Designing an antibody Fv against mRNA interferase

Target, mRNA interferase: MDYQWNIFWADLNPVKGSEQAGIRPVLVVSEEAVNQALPIVTVLCITSLKPGRKIYPIEVMLTPEDSHLPQSSIVMAHQVRSISKDRLTGKCGYIDNDVCKEKIKNVIRLYLDLL

Starting Fv, numbered sequentially along each chain: VH: QVQLVQSGAEVKKPGASVKVSCKAFGYTFTEYYIHWVRQAPGQGLEWVGWILIGSGKTNYAQKFQGRVTMTRDTSISTAYMELSRLRSDDTAVYYCARLEWDSEREEFSVYWGQGTMVTVSS VL: DIQMTQSPSSVSASVGDRVTIACRASQSIGINLNWYQQRPGKAPQLLIYAARYRPSGVPSRFSGSGSGTDFTLTINSLQPEDFATYYCQQLEAMVMTFGGGTKLEIK

Computed backbone of the complex, before any changes:
Amino acid sequence: MDYQWNIFWADLNPVKGSEQAGIRPVLVVSEEAVNQALPIVTVLCITSLKPGRKIYPIEVMLTPEDSHLPQSSIVMAHQVRSISKDRLTGKCGYIDNDVCKEKIKNVIRLYLDLL
Amino acid sequence: QVQLVQSGAEVKKPGASVKVSCKAFGYTFTEYYIHWVRQAPGQGLEWVGWILIGSGKTNYAQKFQGRVTMTRDTSISTAYMELSRLRSDDTAVYYCARLEWDSEREEFSVYWGQGTMVTVSS
Amino acid sequence: DIQMTQSPSSVSASVGDRVTIACRASQSIGINLNWYQQRPGKAPQLLIYAARYRPSGVPSRFSGSGSGTDFTLTINSLQPEDFATYYCQQLEAMVMTFGGGTKLEIK
Repeated sequence: MDYQWNIFWADLNPVKGSEQAGIRPVLVVSEEAVNQALPIVTVLCITSLKPGRKIYPIEVMLTPEDSHLPQSSIVMAHQVRSISKDRLTGKCGYIDNDVCKEKIKNVIRLYLDLL
Repeated sequence: QVQLVQSGAEVKKPGASVKVSCKAFGYTFTEYYIHWVRQAPGQGLEWVGWILIGSGKTNYAQKFQGRVTMTRDTSISTAYMELSRLRSDDTAVYYCARLEWDSEREEFSVYWGQGTMVTVSS
Repeated sequence: DIQMTQSPSSVSASVGDRVTIACRASQSIGINLNWYQQRPGKAPQLLIYAARYRPSGVPSRFSGSGSGTDFTLTINSLQPEDFATYYCQQLEAMVMTFGGGTKLEIK
């Protein structure tokens, strides 16, 4: 199974505090050879686009064509998490557009203060 | 509230065309797909295709390729499906549908129009 | 093309019964399978999404299971309002394919 650039339903029930509970789409961004070797992946959380939602510089708006999700959504670099593969409950979308992938890489670089 | 309202029933002769409308309410029309699904009397559900409203891009089931055209008018939040060269086996109820994932409710939803009966008879 | 095969095509059951409906995909679809309930003269309604998740308002007597090619819908303790036709539907890359349907009738 390929993980990178695929969008999965994930169970992110919080361990503590204000972490979000429940099932949500997440985008796997970790490098695929590492994904195949380790029991964990690194993901960015995705939220549905609502009227009036501001898109911050560390976020990318995904069209339905970009994500293969039912509507426009937002991937959030500041919602980066390393999670067990066991939390991934099924593929629900993917990104196959290289321009979109590069935008996402750029917001990760920005958020993590990378070159 | 999200609602899809379709045009009324149509009776057509073989060889004619029909254009069904689906007017959307209660959401940002351009941010979603609209699917079209039909159901012949006493039969199962059959996917016709989708239109991605924002771009106007379409994807049609192979069976309908060359006979169906899906369009939209974003100024009136209305999607259209036109089926040409009608034959008697095109008699069906035609539904529009919109899929949604809601991040706050963590829930997948499908909203259907009420259906449009298209009858093709001599 | 992905084909979806439902079985049985019809089933007769009594209120209180447990009913299981099967759906098979011609190739693996992961968990990208939805179940719909359709009452006569009405549009279908989503019952289960992603093989096993219930949207709000769907009673807990409905459950879904499976992944890959083989899926089931189970109705525990059948109620009078459950007599309807049930469809499975794959949704991969926004392409829909429906099963042939299962009509659930009162015995």

All structures and binding changes here are computed predictions, not measurements.

Trial 1. What follows from VH Glu31His/Ser103His plus VL Asn32Asp? Glu31 (CDR-H1) hydrogen-bonds to target Ser72, Ser103 (CDR-H3) to target Thr47 and Ser48, and Asn32 (CDR-L1) to target Lys91's backbone.

Result. The modelled interface deteriorates sharply, and the start remains the running best. No reliable pose emerges, perhaps because three hydrogen-bonding sites change together.

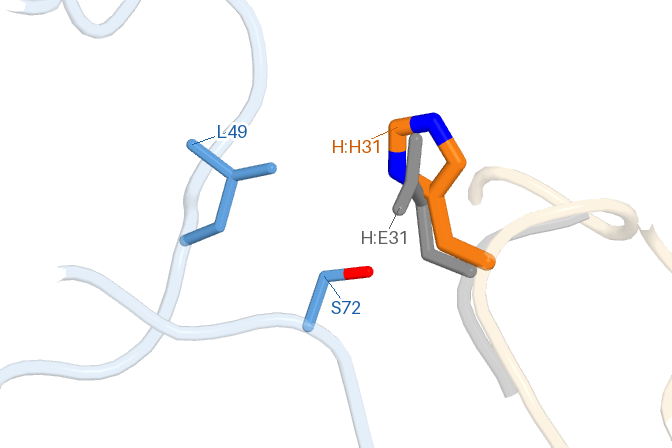
VH Glu31His overlaid on the earlier pose, old side chain gray and new orange, with target Leu49 and Ser72 in blue. Throughout, dashed lines are the polar contacts of just the one model drawn; the text counts only contacts that most of the models share.

Trial 2. VH Asp102 (CDR-H3) salt-bridges target Lys50, VH Ser103 bonds to target Thr47 and Ser48, and VL Ile31 (CDR-L1) touches target Thr89. How does VH Asp102Ile/Ser103Asp plus VL Ile31Thr fare?

Result. It is predicted to bind far more weakly and cannot be placed confidently. Moving the negative charge along the loop may disrupt its polar contacts.

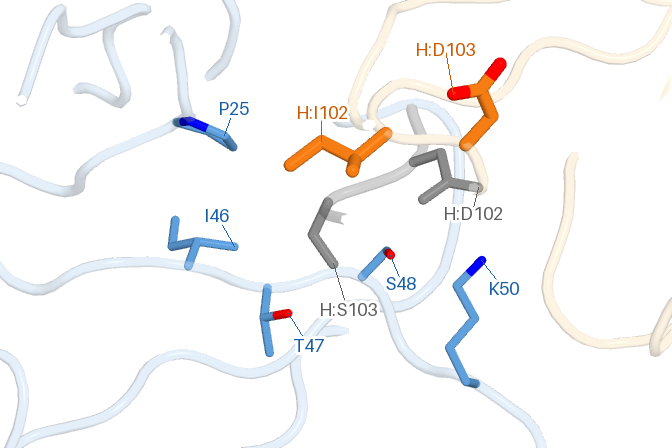
VH Asp102Ile/Ser103Asp overlaid on the earlier pose, near target Thr47, Ser48 and Lys50.

Trial 3. What does VH Tyr33Asn/Trp101Tyr do? Tyr33 (CDR-H1) lies against target Pro64 and Pro70, bonding to the former's backbone. Trp101 (CDR-H3) covers target Trp9, Arg24 and Pro25.

Result. The modelled interface improves, and both swaps are kept. Asn33 gains a backbone hydrogen bond to target Pro70, Tyr101 still meets target Trp9 and Pro25, and VL Met94 reaches target His68 and Leu69. The smaller side chains may let the Fv settle differently.

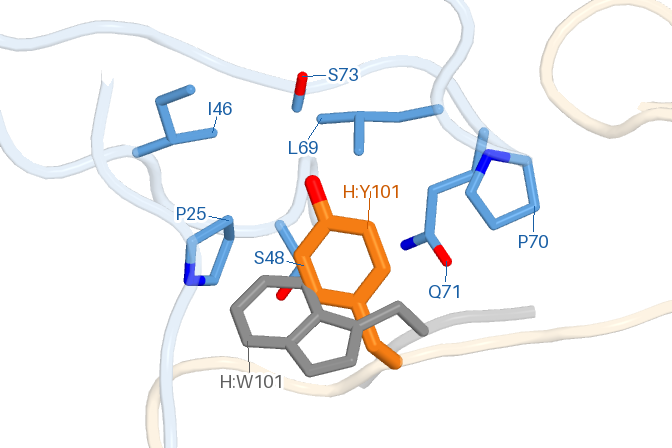
VH Trp101Tyr near target Pro25, Ile46 and Gln71.

Trial 4. VH Asn33 contacts target Pro64 and Pro70, VH Tyr101 meets target Trp9 and Pro25, and VL Gly30 (CDR-L1) grazes target Thr89. What about VH Asn33Tyr/Tyr101Trp plus VL Gly30Ile?

Result. Predicted binding is much weaker, with no dependable pose. This is simply the starting design with VL Ile30, suggesting that the branched side chain fits poorly there.

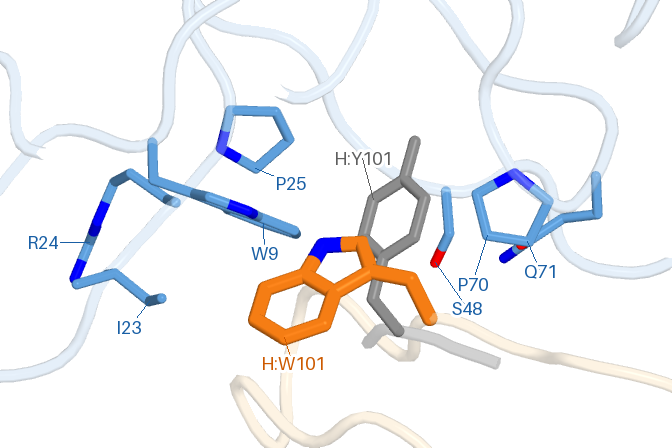
VH Tyr101Trp near target Trp9, Arg24 and Pro25.

Trial 5. How does VH Asn33Tyr plus VL Tyr53Phe compare? Asn33 bonds to target Pro70, while Tyr53 (CDR-L2) lies along target Gln20 to Ile23, hydrogen-bonding to the Ala21 backbone.

Result. The modelled interface deteriorates. Tyr33 regains its bond to target Pro64, but Phe53 retains only target Ile23. Losing a hydroxyl that was making a bond is a plausible cause.

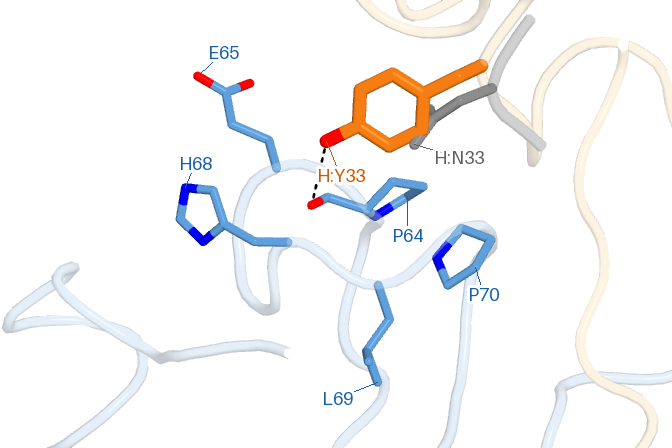
VH Asn33Tyr near target Pro64 and Pro70.

Trial 6. What comes of VH Tyr32Asn/Lys57Ser/Asp102Pro/Glu104Pro? Tyr32 (CDR-H1) rests on target Gln71, and Lys57 (CDR-H2) brushes target Glu65. In CDR-H3, Asp102 now only grazes target Lys50, which Glu104 salt-bridges.

Result. The variant is predicted to bind much more weakly, and its placement is uncertain. Two prolines remove the acids near target Lys50 and probably distort the loop.

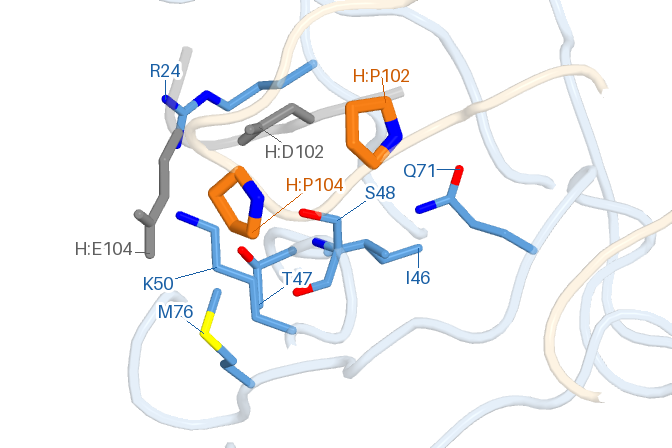
VH Asp102Pro/Glu104Pro overlaid on the earlier pose, near target Ser48 and Lys50.

Trial 7. VH Glu106 (CDR-H3) bonds to target Gly22 and salt-bridges target Arg24, whereas VL Ile29 (CDR-L1) and Ala51 (CDR-L2) make no lasting contact. What happens with VH Glu106Gln plus VL Ile29Asp/Ala51Leu?

Result. The modelled interface improves greatly, giving a new running best. Gln106 rests on target Gly22 without the salt bridge, while Asp29 and Leu51 skim target Met1 and Thr89, respectively. These contacts explain little, though a new backbone bond from VL Gly30 to target Lys91 suggests CDR-L1 sits better.

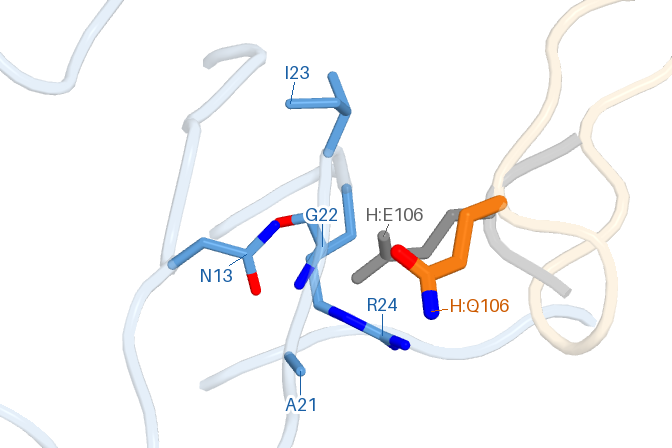
VH Glu106Gln near target Gly22, Ile23 and Arg24.

Trial 8. What does VL Asp29Gly/Ala93Trp change? Asp29 skims target Met1. Ala93 (CDR-L3) nestles against target His68 and Tyr94 and shares a backbone bond with target Cys92.

Result. Predicted binding weakens markedly. Gly29 makes only faint contacts, and Trp93 shifts onto target Lys91, Gly93 and Tyr94, losing the backbone bond. The indole is probably too large for alanine's niche.

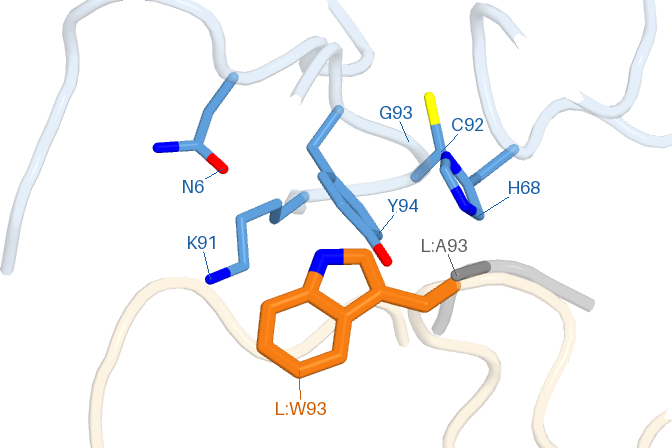
VL Ala93Trp near target His68, Cys92 and Tyr94.

Trial 9. How does VH Tyr101Trp plus VL Tyr53Phe/Ala93Gly fare? Tyr101 touches target Trp9, Arg24, Pro25 and Ser48; Tyr53, target Ile23 and Thr89; Ala93, target His68, Cys92 and Tyr94.

Result. The modelled interface is essentially unchanged, so the running best stands. Trp101 trades target Arg24 for Ile46 and Thr47, Gly93 loosens its hold, and Phe53 keeps both partners. Gains and losses may cancel, and this time the Tyr53 hydroxyl has no target bond to lose.

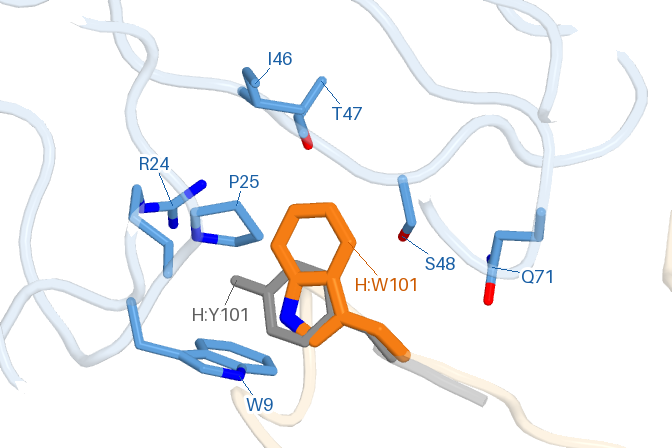
VH Tyr101Trp near target Trp9, Ile46 and Thr47.

Trial 10. VH Lys57 brushes target Glu65, and VH Tyr101 and VL Ala93 sit as before. What follows from VH Lys57His/Tyr101Trp plus VL Ala93Met?

Result. This design is predicted to bind more weakly. His57 stays peripheral and Trp101 spreads its contacts, but Met93 lacks the backbone bond to target Cys92. Since glycine also lacks it, bulk at VL 93 seems the likelier problem.

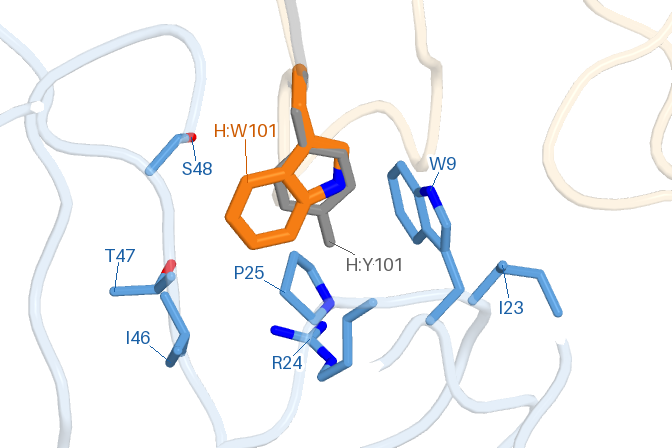
VH Tyr101Trp near target Trp9, Arg24 and Ser48.

Trial 11. What about VH Tyr32Trp/Ser103Asn/Phe108Leu plus VL Ala93Lys? Tyr32 meets target Gln71, Ser103 bonds to target Thr47 and Ser48, Phe108 (CDR-H3) touches target Trp9, and Ala93 fills its niche.

Result. The modelled interface deteriorates severely. Trp32 and Leu108 keep their partners, but Asn103 loses some bonding to target Ser48, Lys93 holds only target Tyr94, and VH Asp102's salt bridge disappears. Crowding at VH 103 and VL 93 may both contribute.

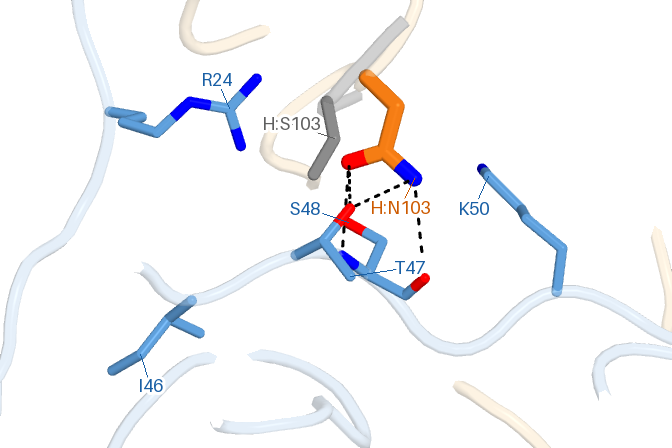
VH Ser103Asn near target Thr47, Ser48 and Lys50.

Trial 12. VH Glu31 now just grazes target Gln71 and Ser72, and VL Gly30 shares a backbone bond with target Lys91. What does VH Glu31Asp plus VL Gly30Glu do?

Result. Weaker binding is predicted. Asp31 hydrogen-bonds to target Ser72, and Glu30 exchanges the backbone bond for a salt bridge to the same lysine. These gains may not repay that bond and the packing lost at target Pro64 and His68.

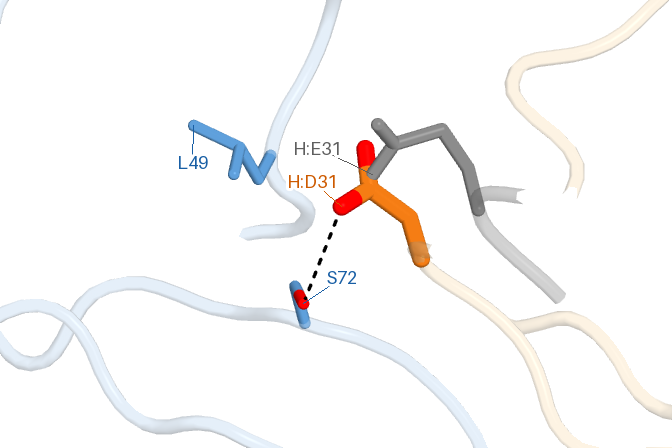
VH Glu31Asp near target Leu49 and Ser72.

Trial 13. How does VH Ser55Asn/Phe108Tyr plus VL Asp29Ser compare? Ser55 (CDR-H2) hydrogen-bonds to target Glu65, Phe108 touches target Trp9, and Asp29 skims target Met1.

Result. The modelled interface deteriorates, although each new residue keeps its predecessor's contact. VH Leu52 leaves target Pro64 while polar contacts form elsewhere, so no clear explanation emerges.

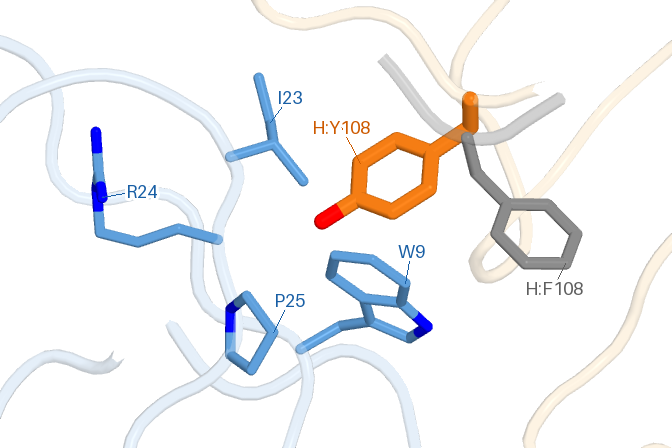
VH Phe108Tyr near target Trp9 and Pro25.

Trial 14. What comes of VH Glu31Asp/Tyr32Asn plus VL Asn32Ile/Tyr53Asn? Glu31 grazes target Ser72, Tyr32 rests on target Gln71, VL Asn32 on target Gly90, and Tyr53 on target Ile23 and Thr89.

Result. The Fv is predicted to bind far more weakly. Ile32 adds packing around target Trp9, but Asp31 and both new asparagines hardly reach the target. Removing two aromatic rings probably outweighs the gain.

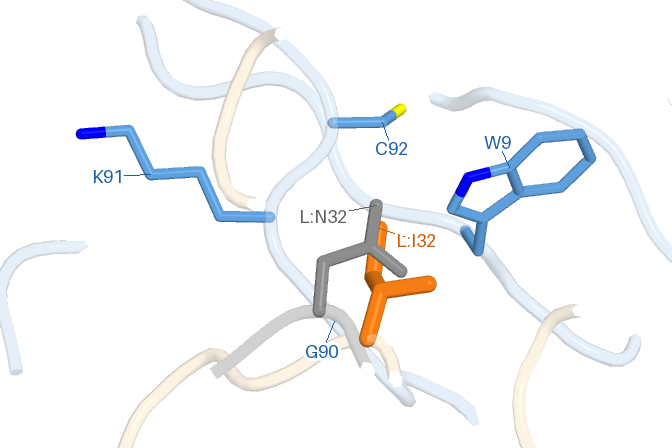
VL Asn32Ile near target Trp9, Gly90 and Cys92.

Trial 15. VH Asn33 bonds to target Pro70, VH Glu104 brushes target Lys50, and VL Gly30 and Ala93 share backbone bonds with target Lys91 and Cys92, respectively. What happens with VH Asn33Tyr/Glu104Asp plus VL Gly30Tyr/Ala93Gly?

Result. It is predicted to bind more tightly and becomes the running best. Tyr30 keeps the backbone bond, covers target Met1, Tyr3, Phe8, Leu88 and Gly90, and hydrogen-bonds to that tyrosine. Asp104 salt-bridges target Lys50, Tyr33 bonds to target Pro64, and Gly93 touches only lightly. Filling the largely hydrophobic patch likely helps, though no swap is isolated.

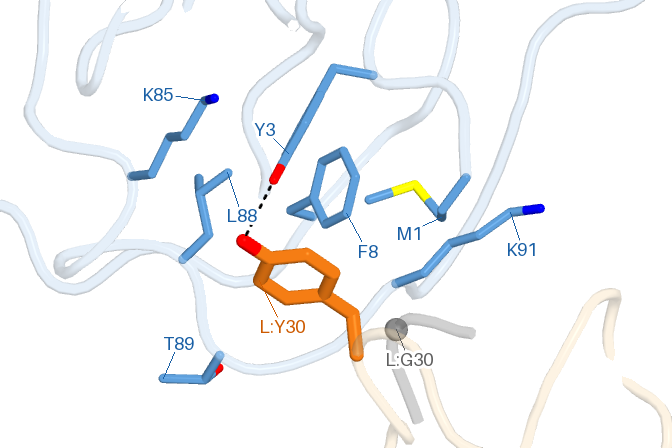
VL Gly30Tyr near target Met1, Tyr3, Phe8 and Leu88.

Trial 16. What does VH Gln106Ile plus VL Asn32Tyr/Met94Val change? Gln106 hydrogen-bonds to target Ile23's backbone and Asn32 to target Trp9, while Met94 (CDR-L3) leans on target Pro70.

Result. The modelled interface deteriorates greatly. Tyr32 keeps its bond, but Ile106 offers only packing, Val94 scarcely reaches target Pro70, and VL Glu92 loses its salt bridge to target Lys91. These losses probably add up.

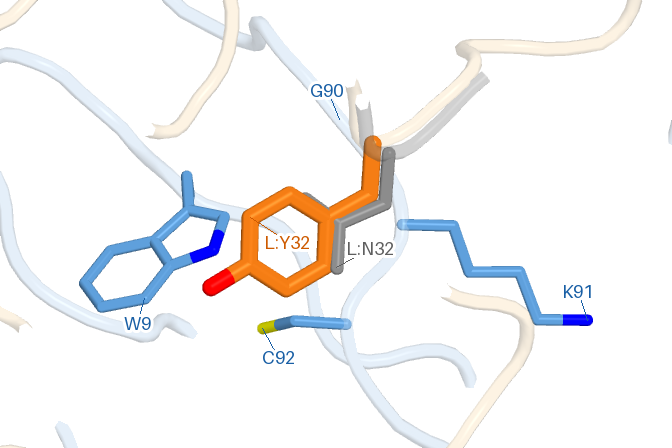
VL Asn32Tyr near target Trp9, Gly90 and Cys92.

The overall best comes from trial 15 and carries VH Trp101Tyr/Glu104Asp/Glu106Gln plus VL Ile29Asp/Gly30Tyr/Ala51Leu/Ala93Gly. Its interface is confidently modelled, and it is predicted to bind far more tightly than the start.

Final Fv: VH: QVQLVQSGAEVKKPGASVKVSCKAFGYTFTEYYIHWVRQAPGQGLEWVGWILIGSGKTNYAQKFQGRVTMTRDTSISTAYMELSRLRSDDTAVYYCARLEYDSDRQEFSVYWGQGTMVTVSS VL: DIQMTQSPSSVSASVGDRVTIACRASQSDYINLNWYQQRPGKAPQLLIYALRYRPSGVPSRFSGSGSGTDFTLTINSLQPEDFATYYCQQLEGMVMTFGGGTKLEIK

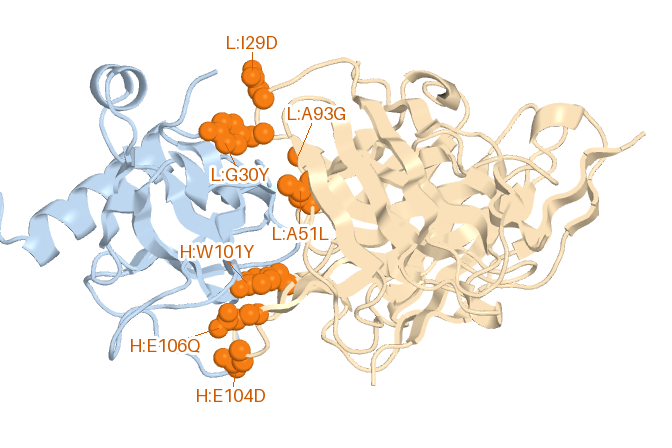
The final complex, target pale blue and binder pale orange, with side chains that differ from the start as orange spheres.

Although the swaps come in groups, the predictions favor aromatic rings at VH 101 against target Trp9 and Pro25, at VH 32 against target Gln71, and at VL 53 against target Ile23, with tyrosine at VL 30 over target Tyr3 and Phe8. In CDR-H3 they favor serine at 103 for target Thr47 and Ser48, acids at 102 and 104 for target Lys50, and glutamine at 106. Around target His68 and Pro70, they suit tyrosine or asparagine at VH 33, alanine or glycine at VL 93, and methionine at VL 94. They disfavor bulk at VL 93 or VH 103, prolines replacing the CDR-H3 acids, and isoleucine at VL 30.